Designing a minibinder against a KilA-N DNA-binding domain

The binder covered a largely helical surface of the target, where nonpolar and aromatic side chains lay among charged ones, with strand and loop residues at the margins. The target was a KilA-N DNA-binding domain-containing protein from Bacteria candidate phyla, and the binder was a 94-residue, three-helix miniprotein. All structures and binding effects described here were computed, and none was measured.

Target sequence: MQKSPVPTELIEEMIYLLRGRKVLLDFDLAVLYGVPTSRLNEQVKRNIERFPEDFLFRLTQEEHLHLISQNAISKHGGRRKLPYAFTEQGVAMLFIVTLN

Starting binder sequence: SNHKLKNLTPAEKKEIARKRKQRQKNQRTLVKIFAALFKDDPKLKKLAMEKLPEIFKKIDDQFALAEKVGISQQEKEDFKDEIAAIFDEIFAGQ

Folding the sequences together gives this model.
Amino acid sequence: MQKSPVPTELIEEMIYLLRGRKVLLDFDLAVLYGVPTSRLNEQVKRNIERFPEDFLFRLTQEEHLHLISQNAISKHGGRRKLPYAFTEQGVAMLFIVTLN
Amino acid sequence: SNHKLKNLTPAEKKEIARKRKQRQKNQRTLVKIFAALFKDDPKLKKLAMEKLPEIFKKIDDQFALAEKVGISQQEKEDFKDEIAAIFDEIFAGQ
């Protein structure tokens, strides 16, 4: 049951280091903005030319399994698309094209 | 006369207000995300000043390459100014 507003400390726990970069994952960004992950990713797809690889990348299976094994993300299960990861500039671009 | 602005229905006025409120909430969320991204730097104000221009330059480069989104130059500059002002507020007590 999730009733609390998202505090800044919780956001800090959503930041991962992947490929030497601080990133946030699409499902966490979706929670922070109060939108479904699929809707957020649909807008990214419509604007994919604005998201080069240093803005946004999809996790590899190895990266995803690594985060699960470290208990960094708690979900393990069926066939889902691997998460998108957003860098600092990716987060800014997402806001500009989708949430502004 | 006001050129038809006073002809908005109550439903249209509610939708405009709802969108404005949602945009404000999204801006505050963005600020919290950036504050968290920069928290562990011992010189956060200096680093934010250096990182923001770099982030904006990368965004500017993407806008120059893809002109399909209807974001005007004024809207882009307004966004940059909002983020700079928000960071100034966050770090004013430093």

Each variant was compared with the parent sequence, meaning the best design up to that point. The starting design was the first parent.

The substitution K to L at position 58 came out far behind in the prediction. In the binder's second helix, K58 had rested against target F55 and Q89, but with leucine the complex could not be modelled reliably. Lysine offers a long, flexible stem and a charged tip, and a shorter, branched side chain may have suited this partly polar spot less well.

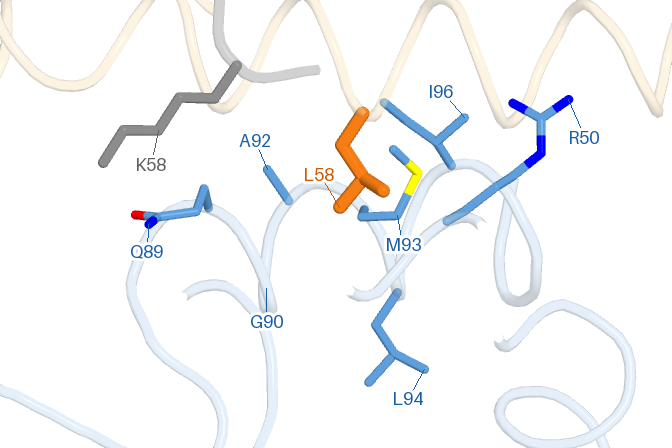
K to L at position 58, overlaid on the earlier pose near target Q89, A92 and M93, with the old side chain gray, the new one orange and target residues blue. Each close-up shows one of several predicted models, with close polar atoms joined by dashes; the description keeps to bonds found in a majority of the models.

With Q to M at position 27, A to I at position 36 and F to W at position 63, computed binding dropped sharply. Binder Q27 had touched target F95, A36 had sat against I11 and E12, and F63 had met R50 and I96. No dependable pose remained. Crowding by the larger isoleucine or tryptophan was plausible, but the three effects could not be separated.

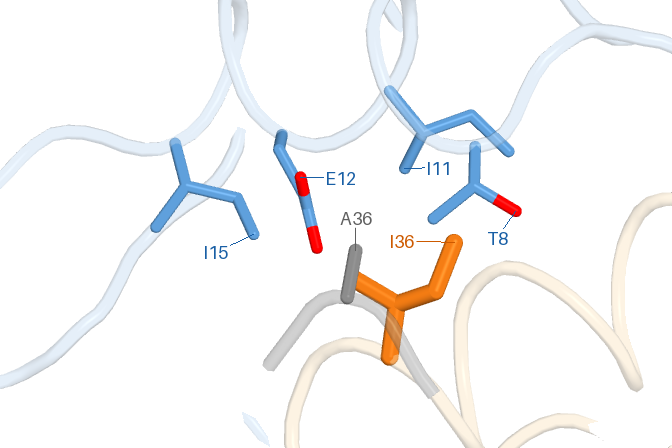
A to I at position 36, with target T8, I11, E12 and I15.

N to D at position 26 was predicted to be very harmful. From the first helix, N26 had contacted target Y33, F95 and L99 and formed a hydrogen bond to the L99 backbone. Aspartate left the binder's placement uncertain. It has nearly the same shape but lacks a side-chain hydrogen-bond donor, and its charge was probably unwelcome among these nonpolar groups.

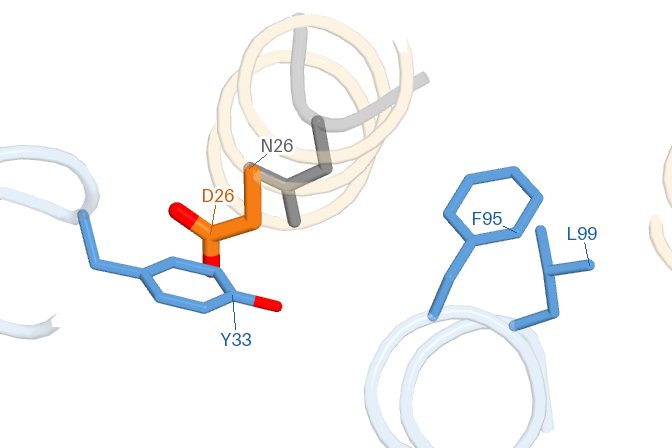
N to D at position 26, with target Y33, F95 and L99.

A variant combining K to L at position 58, I to V at position 71 and A to D at position 85 had much lower predicted affinity. Besides the lysine's contacts, it affected binder I71, a loop residue against target I96, whereas A85 had no stable partner. The model found no convincing arrangement, as with leucine 58 alone, so little could be learned about the other two substitutions.

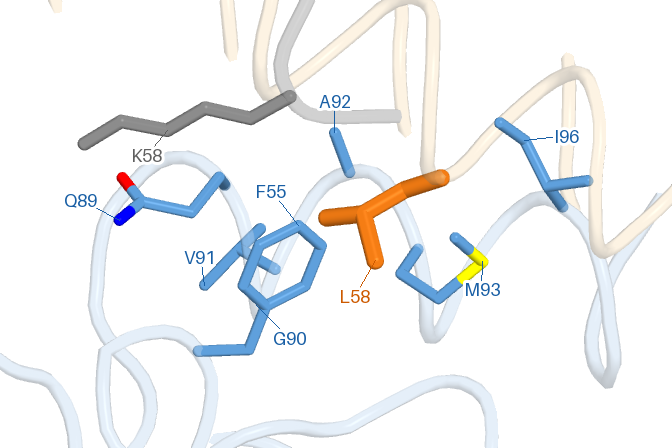
K to L at position 58, superimposed on the earlier pose beside target F55, Q89 and M93.

Computed binding went down steeply with L to S at position 37. The leucine had nestled among target I15, K22, L24 and E88, with a backbone hydrogen bond to K22. Serine gave no trustworthy pose. Although its backbone could in principle make the same bond, its small polar side chain presumably left the hollow unfilled.

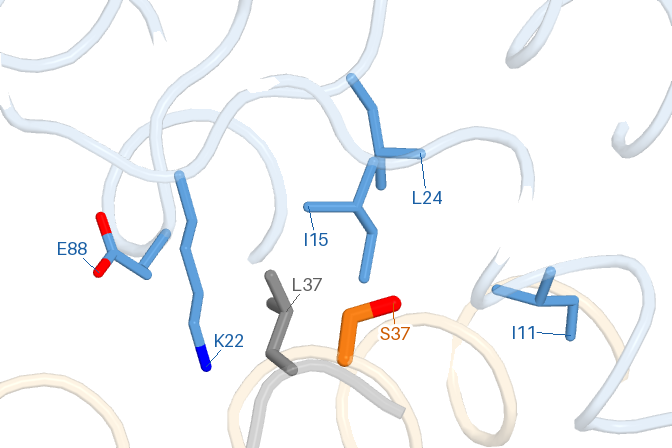
L to S at position 37, with target I11, I15, K22, L24 and E88.

K to D at position 58 also fell far behind in the prediction, and the binding geometry became unclear. Both a nonpolar and an acidic replacement had now fared poorly, suggesting that the starting pose relied on lysine's reach toward target F55 and Q89, its positive charge, or both.

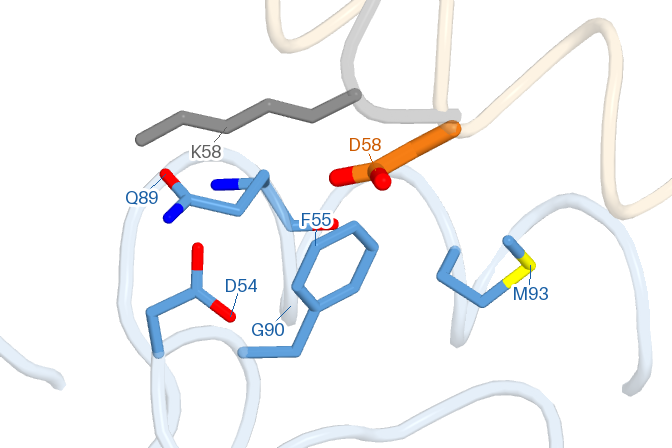
K to D at position 58, laid onto the earlier pose near target D54, F55 and Q89.

Together, K to I at position 68, Q to E at position 73 and I to V at position 83 came out far ahead in the prediction. Binder residue 68 lost its faint contact with target E49 and R50, and residue 73 remained without a partner. V83 in the third helix, however, settled against target I96, where I83 had made no lasting contact.

The whole binder shifted as well. Its F56 reached target F95, F63 reached N100, and E77 formed a salt bridge with R50. In exchange, binder N26 left target F95, I55 left Q89, and K58 left F55. The gain probably reflected this new seating, though no single substitution could be credited. This variant became the parent sequence.

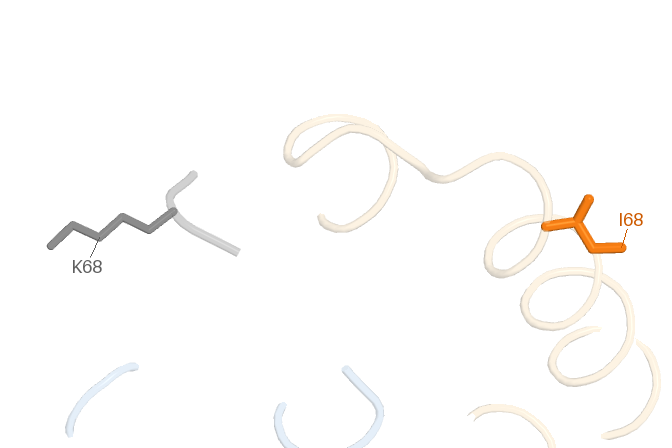
K to I at position 68, with the old binder laid onto the new pose and no target residue near enough to draw.

Predicted affinity was higher with G to E at position 70. Neither residue at this loop position held a steady contact with the target, so the contacts did not explain the gain. The substitution joined the previous three in the parent sequence.

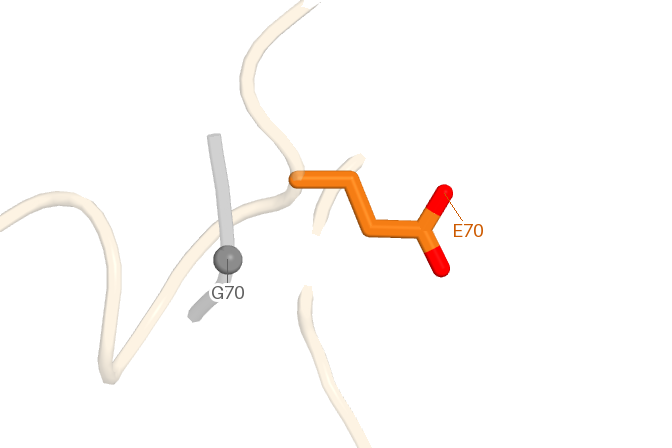
G to E at position 70, with no target residue close enough to show.

A to G at position 36 sent computed binding far down. Alanine's methyl group had fitted against target I11 and E12, and without it no clear pose emerged. Glycine removes that packing and tends to destabilize helices, and either effect could have mattered.

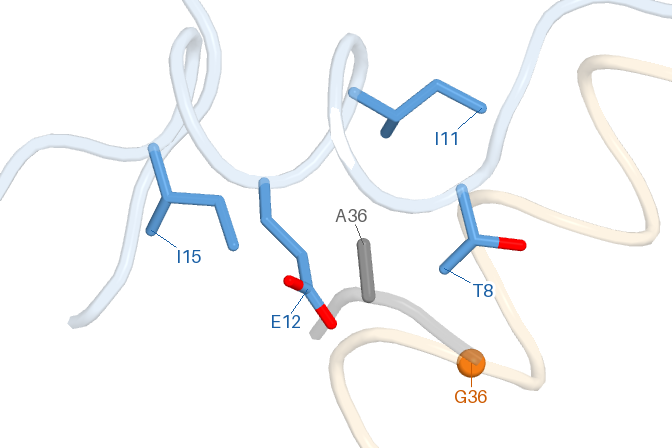
A to G at position 36, beside target T8, I11, E12 and I15.

I to L at position 33 was predicted to be strongly harmful. The isoleucine had lain against target I11, L32 and Y33, while leucine yielded no reliable complex. Because these side chains have the same size and differ in where they branch, the patch appeared to select for shape as well as nonpolar character.

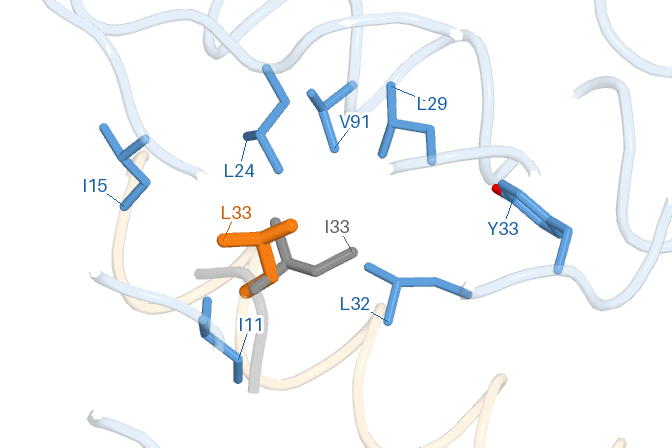
I to L at position 33, among target I11, L24, L32, Y33 and V91.

F to Y at position 91 was predicted to be harmless, with no real gain, and the parent sequence was kept. F91 in the third helix had covered target E88, Q89 and A92. Tyrosine retained E88 and Q89 and added a hydrogen bond to the E88 backbone, but lost A92. The new bond may simply have offset the lost packing.

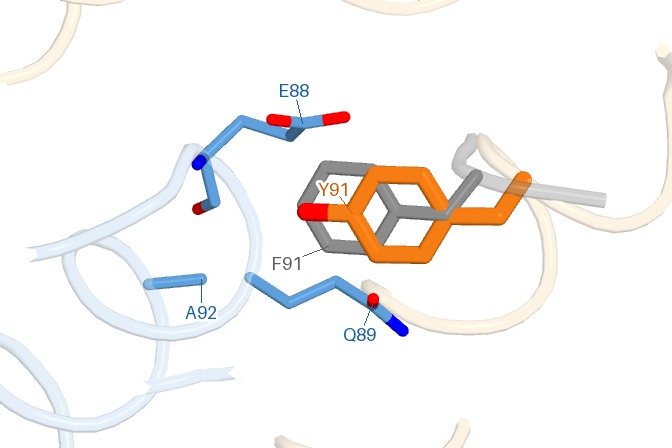
F to Y at position 91, with target E88, Q89 and A92.

The variant with K to Y at position 39, F to Y at position 56 and F to H at position 91 had far lower predicted affinity. Binder K39 had formed a salt bridge with target E12, F56 had leaned on F95, and F91 had met E88, Q89 and A92. The variant could not be positioned with confidence. It removed a charge pair and made two nonpolar rings more polar, so the cause remained ambiguous.

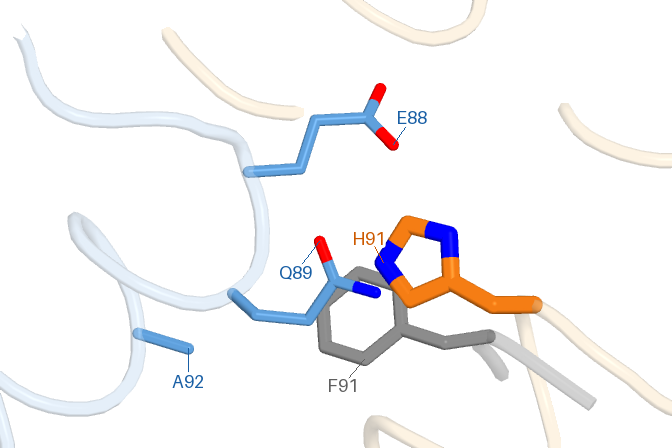
F to H at position 91, next to target E88, Q89 and A92.

Computed binding was essentially unchanged by I to V at position 59, F to M at position 63 and D to N at position 81. Valine preserved the isoleucine's contacts with target F95 and L99. Methionine only grazed N100, where phenylalanine had engaged both L99 and N100. Asparagine replaced the salt bridge to target R50 with a hydrogen bond. This region seemed tolerant, but the substitutions were not carried forward.

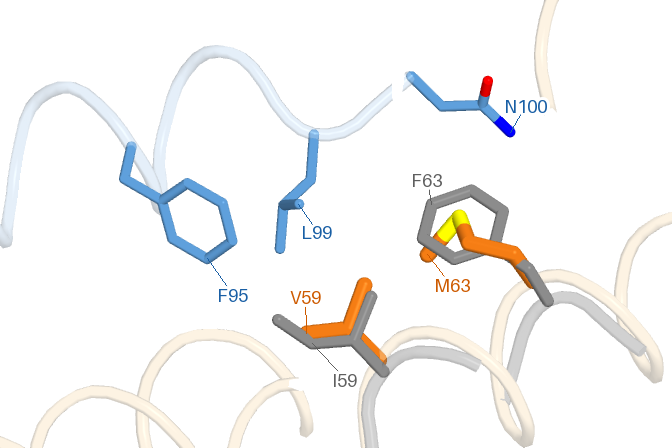
I to V at position 59 and F to M at position 63, with target F95, L99 and N100.

L to W at position 30, A to S at position 36 and F to Y at position 56 together came out behind in the prediction. Tryptophan extended the leucine's contact with target F95 to V91 and A92, and binder L37 also reached V91. Serine kept I11 and gained a hydrogen bond to the target's T8 backbone, but lost E12. Tyrosine 56 no longer held F95. That loss may have contributed, although it was not tested alone, and the added contacts did not translate into an overall gain.

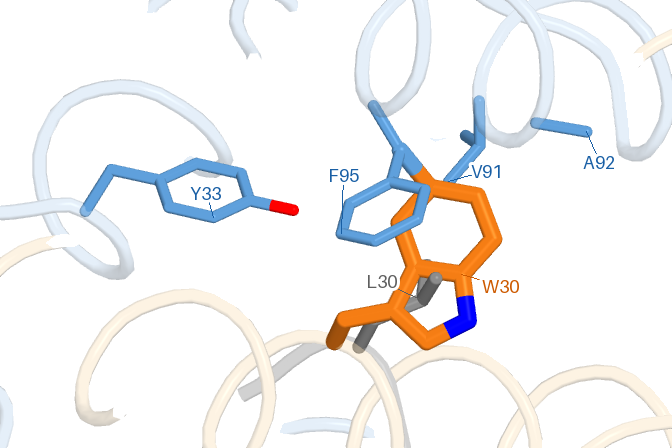
L to W at position 30, with target Y33, V91, A92 and F95.

Predicted affinity was much lower with A to I at position 35, A to V at position 36 and L to R at position 37, and no credible pose was found. Binder A35 had only brushed target T8, but A36 had contacted I11 and E12, and L37 had packed against I15, L24 and E88. Valine may have crowded the alanine's site, while arginine brought charge into a largely nonpolar hollow. Neither explanation was isolated.

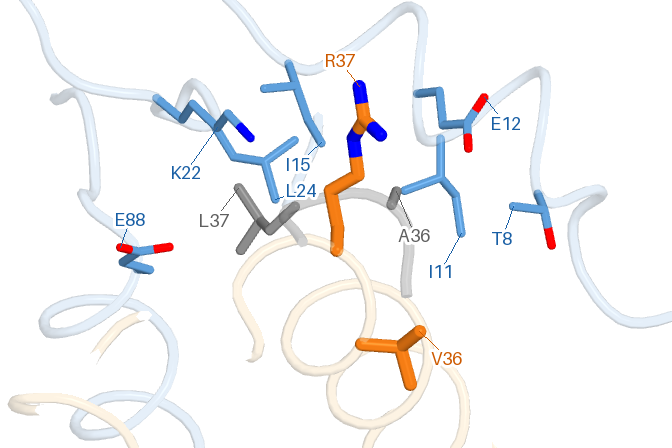
L to R at position 37 and A to V at position 36, with target I11, E12, I15, K22, L24 and E88.

N to Y at position 26 came out level in the prediction and was not retained. In the shifted pose, N26 had touched only target Y33. Tyrosine added F95, and binder K80 picked up target R50. The site evidently had room for a neutral ring, in contrast to the result with charged aspartate in the starting pose.

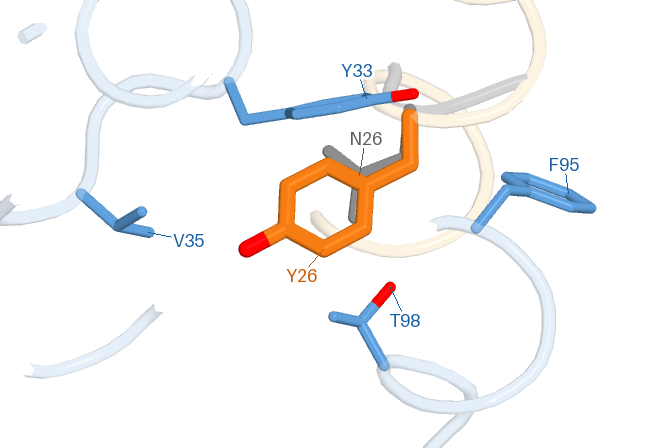
N to Y at position 26, with target Y33, V35, F95 and T98.

Q to M at position 27, K to L at position 39 and F to N at position 63 were jointly predicted to be neutral, leaving the parent sequence in place. Methionine stayed against target F95, as glutamine had. Leucine still touched E12 but gave up the salt bridge, and asparagine lost L99 and barely reached N100. Neither the salt bridge nor the ring at position 63 appeared essential in this combination.

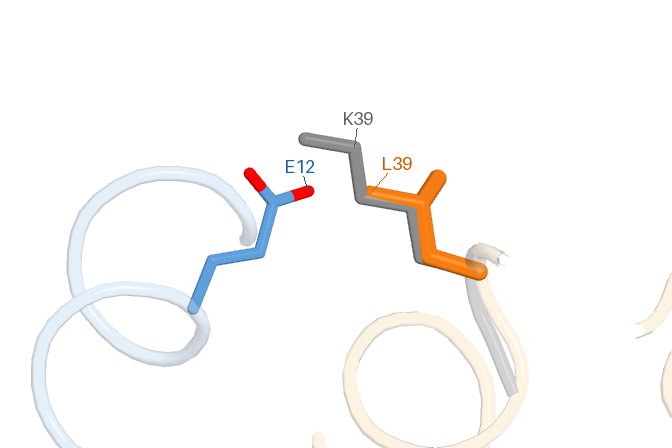
K to L at position 39, with target E12.

The best design overall carried K to I at position 68, G to E at position 70, Q to E at position 73 and I to V at position 83. Its predicted affinity was far higher than that of the starting design, and its interface was modelled with confidence.

Final binder sequence: SNHKLKNLTPAEKKEIARKRKQRQKNQRTLVKIFAALFKDDPKLKKLAMEKLPEIFKKIDDQFALAEIVEISEQEKEDFKDEVAAIFDEIFAGQ

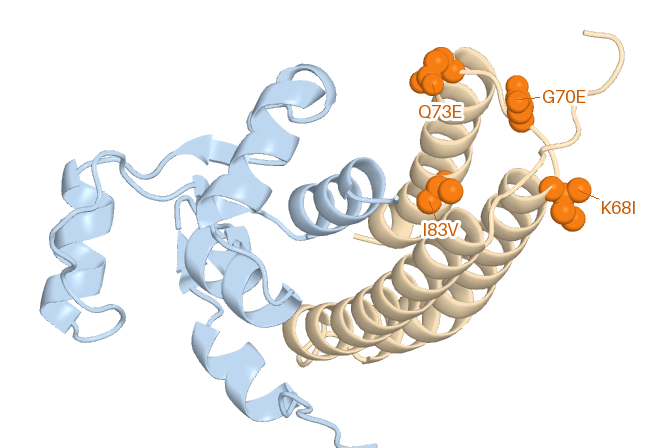
The whole final complex, with the target pale blue, the binder pale orange and side chains that differ from the start as orange spheres.

The predictions favored a closely fitted first helix, with isoleucine at binder position 33 against target I11, L32 and Y33, alanine at 36 against I11 and E12, and leucine at 37 against I15, L24 and E88. They also favored nonpolar cover for target A92, F95 and I96, supplied by binder L30, F56, I59, V83 and F87, although these were not tested individually. Phenylalanine or tyrosine served at position 91 beside target E88 and Q89. Acidic E77 and D81 paired with target R50, but the salt bridges from binder 81 and 39 seemed dispensable, and position 63 accepted smaller residues.

The predictions argued against changing the size or branching of residues 33, 36 and 37. Both variants with tyrosine at 56 also fell behind, though always with other substitutions present. In the starting pose, aspartate at 26 and replacement of lysine 58 were likewise changes to avoid.